Side-chain lessons from a minibinder against Pai 1

The starting design was a helical minibinder of 94 residues, modelled against protease synthase and sporulation negative regulatory protein Pai 1 from Companilactobacillus. All structures and effects on binding described here came from computation rather than experiment.

Target sequence: MVGVVMEDMKIHRCTIEDLKSLQEISRQTFAETFGPYNTDEHIKEYLERSYNDEVLGSELRESNSEFYFLMFDGKPVAYLKLNFGMNTLGYDAEEGNMELQRIYVLKEYYRHGFGKILFDKAVQEARDKKRTSICLGVWEHNDRALSFYTSMGFKKVSSHIFHMGDKPQTDYVLNMELN

Starting binder: MSEYTDEELIRRVDEFFKRYERKIESLDDIEEAIEAAEGLMAIIREYIAELKRRGDEEGVRRVDEKYEELTRLYSNLLQRQAEYYFIRKKLEAQ

A model of the two together, with the target as the first chain:
């Protein structure tokens, strides 16, 4: 068999047993995303503070959050974090809201449609758990993300202004109603 | 020997959560919050170690549960900080 083998792709719900794998992929996706804009020393410091066993273990044990891997060719190549009944955006959401907090794909696996596959999994989990809406945060100038989520039915429902020196910046909270 | 009690440490974490509900409006605000969380986490870790030395298993369980809540908030603050640094660098590159 040559080419892509679709049956080697599956979605795996993470448990505490996945802590080391989660640590590895989250560190790598963070470094790929933010590394071009930071020194190696700053990246290393963040990884040690944010993606250590204590912090990630606590996140995996949180009953109102779920982590998923997209497994491809026997390894995690992307991951998803969902929050239920609360969000990290400071958004006063309805009780049935779910937050899509993290969705990351390893750079080697860009252009495989894996981001859309994990997004569809998030929507399916929200429907399966009878959620009424999905929210997420997007920086006002992240045009690619804004275009993608708007095409999926997300709408701006809130914003926060934060100051980068003398230049105010805006984070949007986007929300999509379900059924 | 620490003079803290379970109730005082739980109260401090709860007050920290209430303070976090306030609007974060700058990088300085989030850096201050992260530093305060790290300080409180260090205090609680030492207190848990003392409870373990005394064999107070129920106290360890109760305080550790609160400590885990704090570590999750801390993780969210760090994620927010990374997003702000990313935005700052993107603006500087333009």

The binder's third helix made most of the contacts. Its earlier turns faced the target's polar Glu54, Ser58, Glu59, Arg61 and Glu62, its middle crossed target Tyr46 and Arg49, and its end lay among target Phe34, Tyr37, Trp139, Phe162 and Met164. Binder Glu25 made a backbone hydrogen bond with target His163. Each mutant carried substitutions in the binder and was compared with the baseline, the best design up to that point.

Arg72Ala + Leu78Glu replaced an arginine that hydrogen-bonded to target Ser58 and formed a salt bridge with Glu62, and a leucine lying against target Tyr46, Arg49 and Ser50. In this mutant, the predicted interaction was greatly weakened. No reliable placement emerged. Losing an ion pair and putting a charge into a packed site could each have contributed.

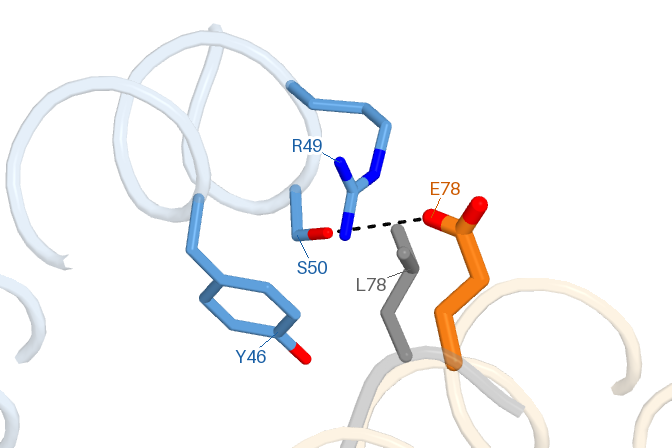
Leu78Glu beside target Tyr46, Arg49 and Ser50, with the old side chain gray, the new one orange and target residues blue. These views use one predicted model apiece and draw its polar contacts as dashes; only those that persist from model to model count as bonds in the text.

Ile34Thr + Ile87Gly changed one isoleucine that grazed target Arg49 and another nestled against target Trp139, Phe162 and Met164. For predicted binding, the pair was very harmful. The binding mode became uncertain. Glycine at 87 was the likelier cause, since it offers no side chain and tends to destabilize helices, but it was not tested alone.

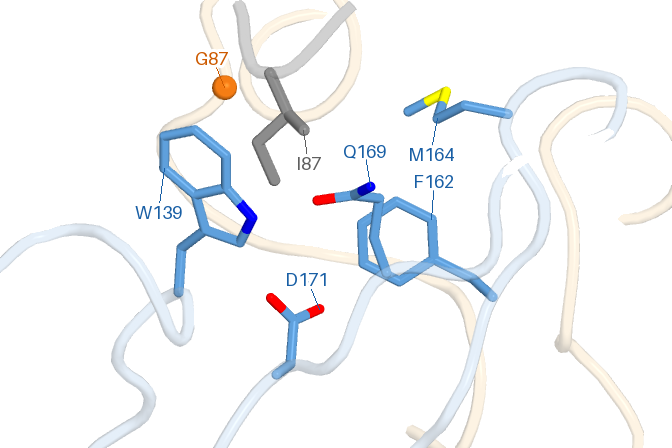
Ile87Gly, overlaid on the earlier pose, with target Trp139, Phe162 and Met164.

Leu27Met + Ala82Gly altered a leucine resting on target Met164 and an alanine against target Phe30 and Tyr46. The computed verdict was favorable, and this mutant became the baseline. Met27 reached both Phe162 and Met164 of the target and made a backbone hydrogen bond with His163, while Gly82 only brushed target Tyr46. The flexible methionine may have fitted the strand better, or glycine may have let the helix settle differently.

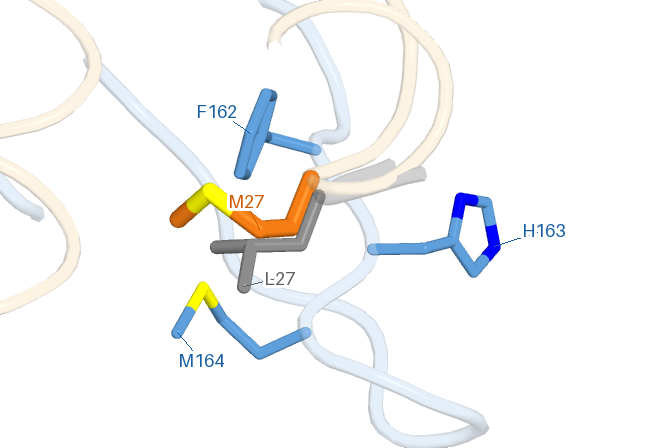
Leu27Met with target Phe162, His163 and Met164.

Leu78Ser + Lys90Leu replaced the leucine against target Arg49 and Ser50 and a lysine stretched over target Thr33, Phe34 and Tyr37. The modelled interaction was much weaker. Ser78 hydrogen-bonded to target Arg49 and Ser50, Leu90 kept only target Tyr37, and binder Glu38 lost its salt bridge to target Arg49. The new hydrogen bonds apparently could not repay the lost contacts.

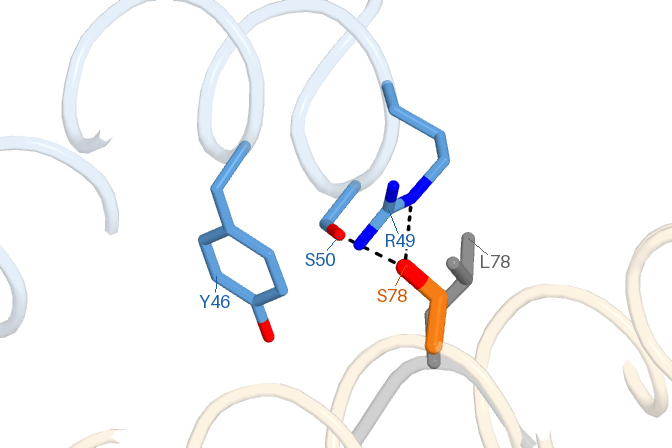
Leu78Ser with target Tyr46, Arg49 and Ser50.

Ser26Glu changed a loop residue touching target His163. It was very harmful to predicted binding, and the complex could no longer be modelled with confidence. Because this serine sat between binder residues that bonded to the backbone of target His163, a larger, charged side chain may have disturbed that pairing.

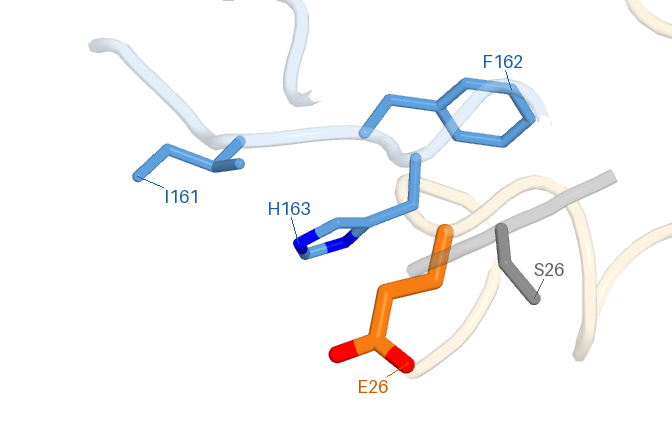
Ser26Glu, overlaid on the earlier pose, with target Ile161, Phe162 and His163.

Asp64Phe + Gln81Tyr replaced an aspartate with no consistent target contact and a glutamine that skimmed target Tyr46 and Arg49. The predicted verdict was favorable, and both substitutions entered the baseline. Tyr81 lay against target Tyr46, whereas Phe64 just grazed target Arg61. Ring-to-ring packing was a plausible reason, although the two effects were not separated.

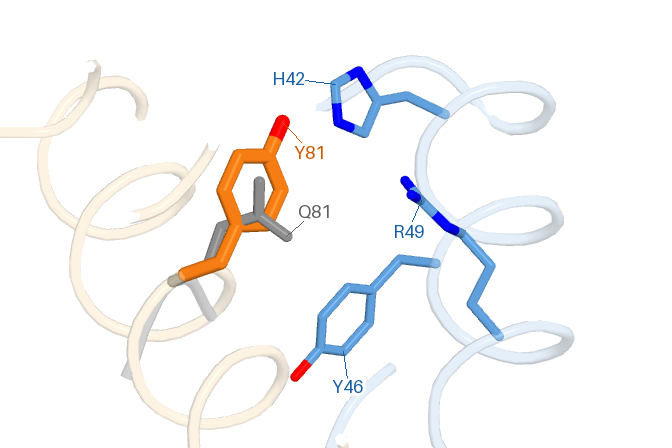
Gln81Tyr with target His42, Tyr46 and Arg49.

Gln79Glu + Glu83Phe changed a glutamine that hydrogen-bonded to target Tyr51 and rested on Arg102, and a glutamate at the edge of target Tyr104. The computed interaction was sharply weakened. Glu79 gained a salt bridge to target Arg102 and Phe83 met target Phe34, but the bond to target Tyr51 vanished, as did contacts from binder Met27, Tyr81 and Tyr85. The local gains seemed to cost the wider fit.

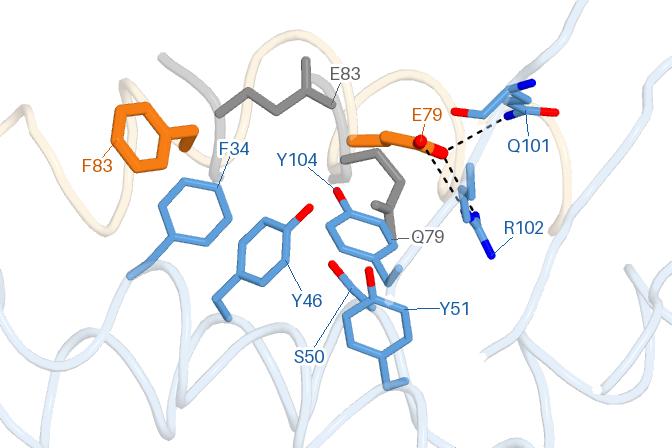
Gln79Glu + Glu83Phe with target Phe34, Tyr51, Gln101, Arg102 and Tyr104.

Phe86Val replaced a ring surrounded by target Phe30, Phe34, Asn38, His42, Ile43 and Tyr46. For modelled binding, it was severely harmful. Valine reached only target Phe34, probably leaving this largely hydrophobic pocket underfilled.

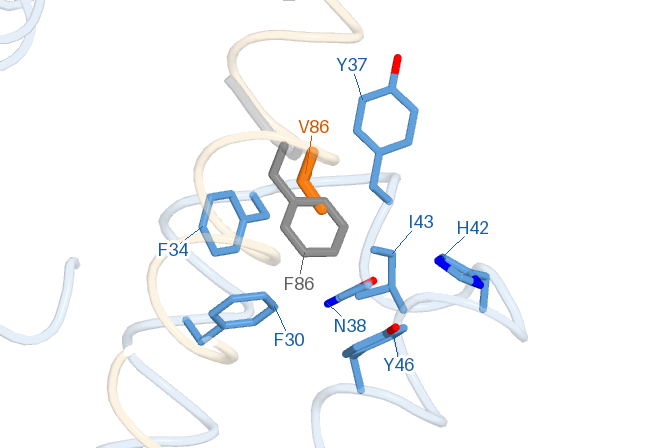
Phe86Val among target Phe30, Phe34, Asn38, His42, Ile43 and Tyr46.

Tyr67Phe removed the hydroxyl from a residue that both hydrogen-bonded to target Glu54 and leaned on it. The predicted verdict was neutral, and the baseline kept tyrosine. Phenylalanine retained the packing, suggesting that the hydrogen bond added little, perhaps because water could serve the carboxylate equally well.

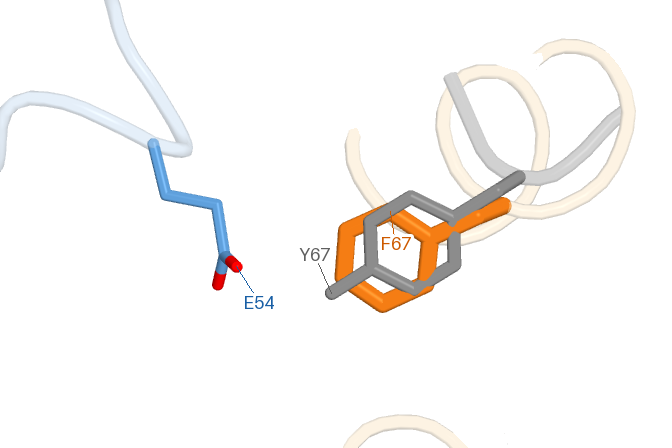
Tyr67Phe beside target Glu54.

Met27Ile + Thr71Ser altered the methionine on target Phe162 and Met164 and a threonine against target Glu54, Val55 and Ser58. The predicted interaction was greatly weakened. Ile27 kept methionine's contacts, but Ser71 scarcely reached its partners, and neighboring binder Arg72 lost its bond to the backbone of target Ser58. This pointed toward threonine's missing methyl group, without proving it responsible.

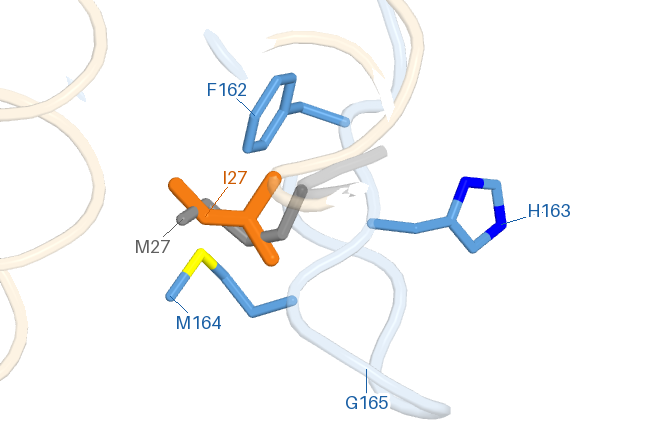
Met27Ile with target Phe162, His163 and Met164.

Glu68Tyr + Tyr84His replaced a glutamate that touched target Ser58 and paired with Arg61, and a tyrosine that covered target Phe162 and Met164 while hydrogen-bonding to Asp171. For computed binding, the pair was harmful. Tyr68 exchanged the salt bridge for a hydrogen bond, and His84 still bonded to target Asp171 but no longer reached Met164. Either the lost charge or the smaller ring could have mattered.

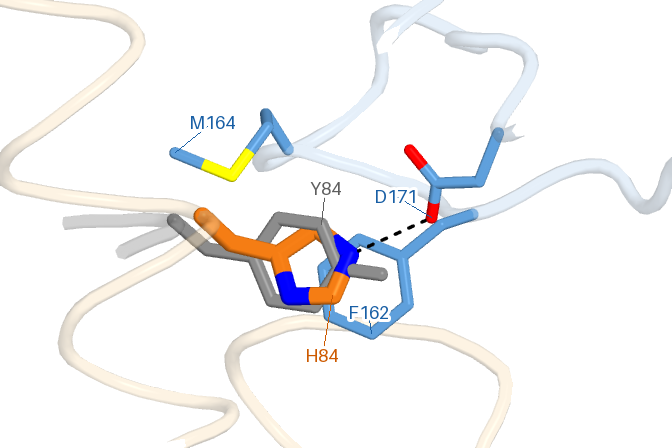
Tyr84His with target Phe162, Met164 and Asp171.

Arg80Leu + Lys89Leu changed an arginine that brushed target Thr88 and Phe162 and a lysine lying along target Tyr37 and Asn38. The modelled verdict was unfavorable. Leu80 found no stable partner, and Leu89 only skimmed target Asn38. Leucine was probably too short for these peripheral sites.

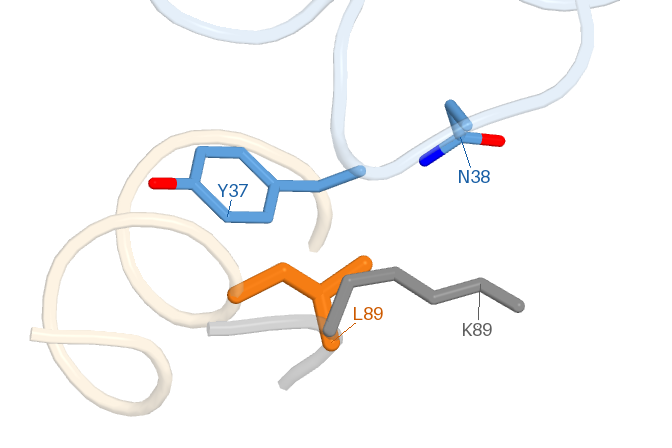
Lys89Leu, with the old binder overlaid on the new pose, near target Tyr37 and Asn38.

Glu68Lys + Ala93Thr reversed the charge facing target Arg61 and enlarged an alanine on target Tyr37. The predicted interaction was far weaker. Thr93 kept its contact, but Lys68 had no lasting partner, and binder Thr71 and Arg72 also lost contacts. Repulsion from target Arg61 may have loosened this end of the helix.

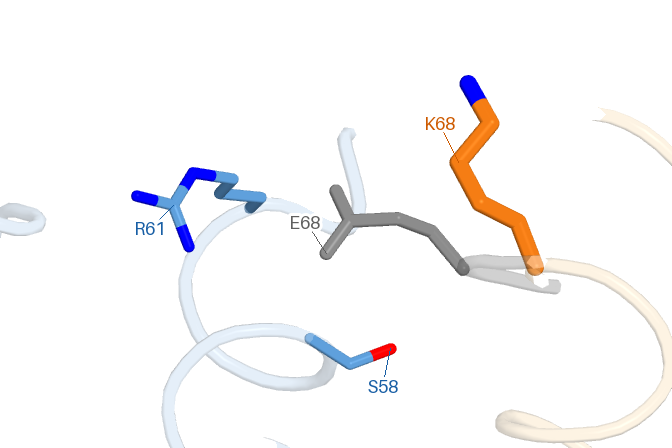
Glu68Lys with target Ser58 and Arg61.

Leu78Ser + Tyr85Asn replaced the leucine on target Arg49 and Ser50 and a tyrosine that touched and hydrogen-bonded to target His42. For predicted binding, the pair was harmful. Ser78 held only the backbone hydrogen bond to target Tyr46, Asn85 had no regular contact, and binder Phe86 slipped off target His42 and Ile43. The smaller side chains may have left the pocket's rim poorly supported.

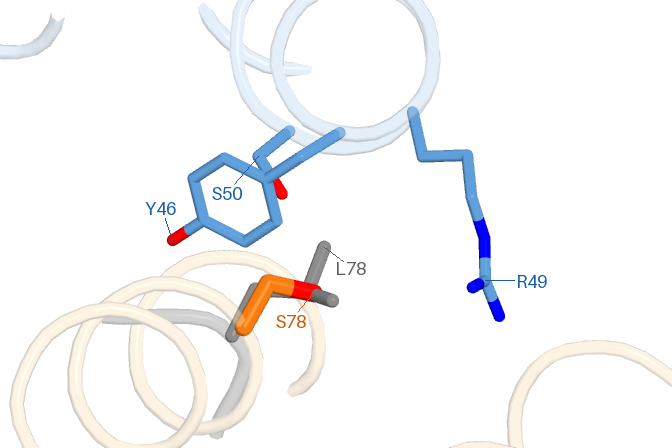
Leu78Ser near target Tyr46, Arg49 and Ser50.

Ile87Gln changed an isoleucine that, in this baseline, rested on target Trp139. The computed verdict was favorable, and the mutant became the baseline. Glutamine touched both Trp139 and Phe34 of the target, although binder Glu68 and Arg72 each lost a hydrogen bond to target Ser58. Taken with the glycine mutant, this suggested that the site rewarded reach and could accept a polar tip.

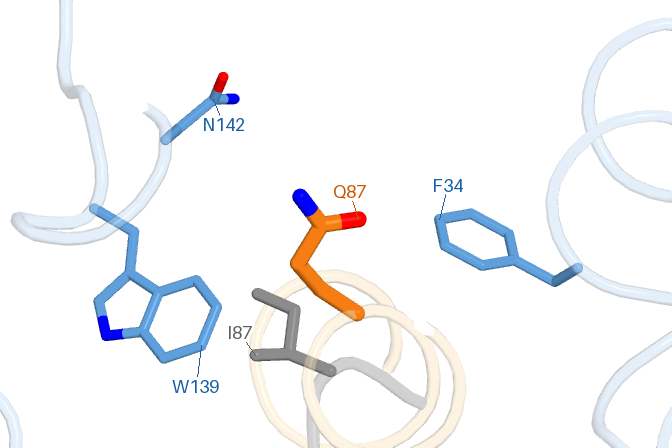
Ile87Gln with target Phe34, Trp139 and Asn142.

Lys23Tyr replaced a loop lysine at the fringe of target His160. The predicted interaction was essentially preserved, and the substitution was not kept. Tyrosine made no persistent contact, so this position probably lay outside the useful interface.

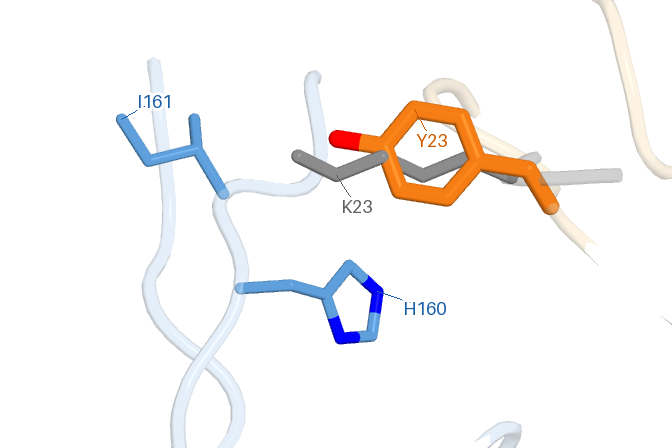
Lys23Tyr near target His160 and Ile161.

The best design overall carried Leu27Met + Asp64Phe + Gln81Tyr + Ala82Gly + Ile87Gln. Its interface was modelled with confidence, and its predicted binding was far better than that of the starting design.

Final binder: MSEYTDEELIRRVDEFFKRYERKIESMDDIEEAIEAAEGLMAIIREYIAELKRRGDEEGVRRVFEKYEELTRLYSNLLQRYGEYYFQRKKLEAQ

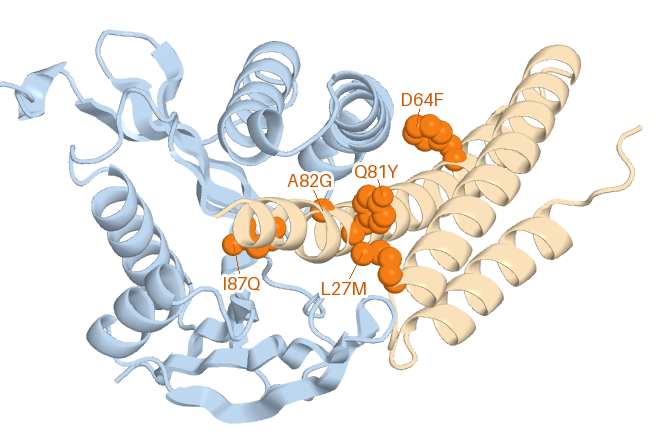
The final complex, with the target pale blue, the binder pale orange and side chains that differ from the start as orange spheres.

For this target, the predictions favor a long helix with well-filled aromatic sites. The clearest evidence came from single substitutions: binder position 86 needs a large ring in the pocket lined by target Phe30, Phe34 and Tyr46, position 87 suits glutamine spanning target Phe34 and Trp139, and position 26 prefers serine to glutamate beside target His163. Binder positions 23 and 67 tolerated the changes tried.

Paired substitutions give more tentative support to binder Met27 and Tyr84 on target Phe162 and Met164, Tyr81 and Tyr85 by target Tyr46 and His42, and Leu78 and Thr71 as packing residues. They also favor binder Glu68 opposite target Arg61, Arg72 opposite target Glu62, and long lysines at 89 and 90 near target Tyr37 and Asn38. The predictions argue against shrinking well-packed side chains, placing a positive charge by target Arg61, or accepting a new hydrogen bond or salt bridge at the expense of the surrounding fit.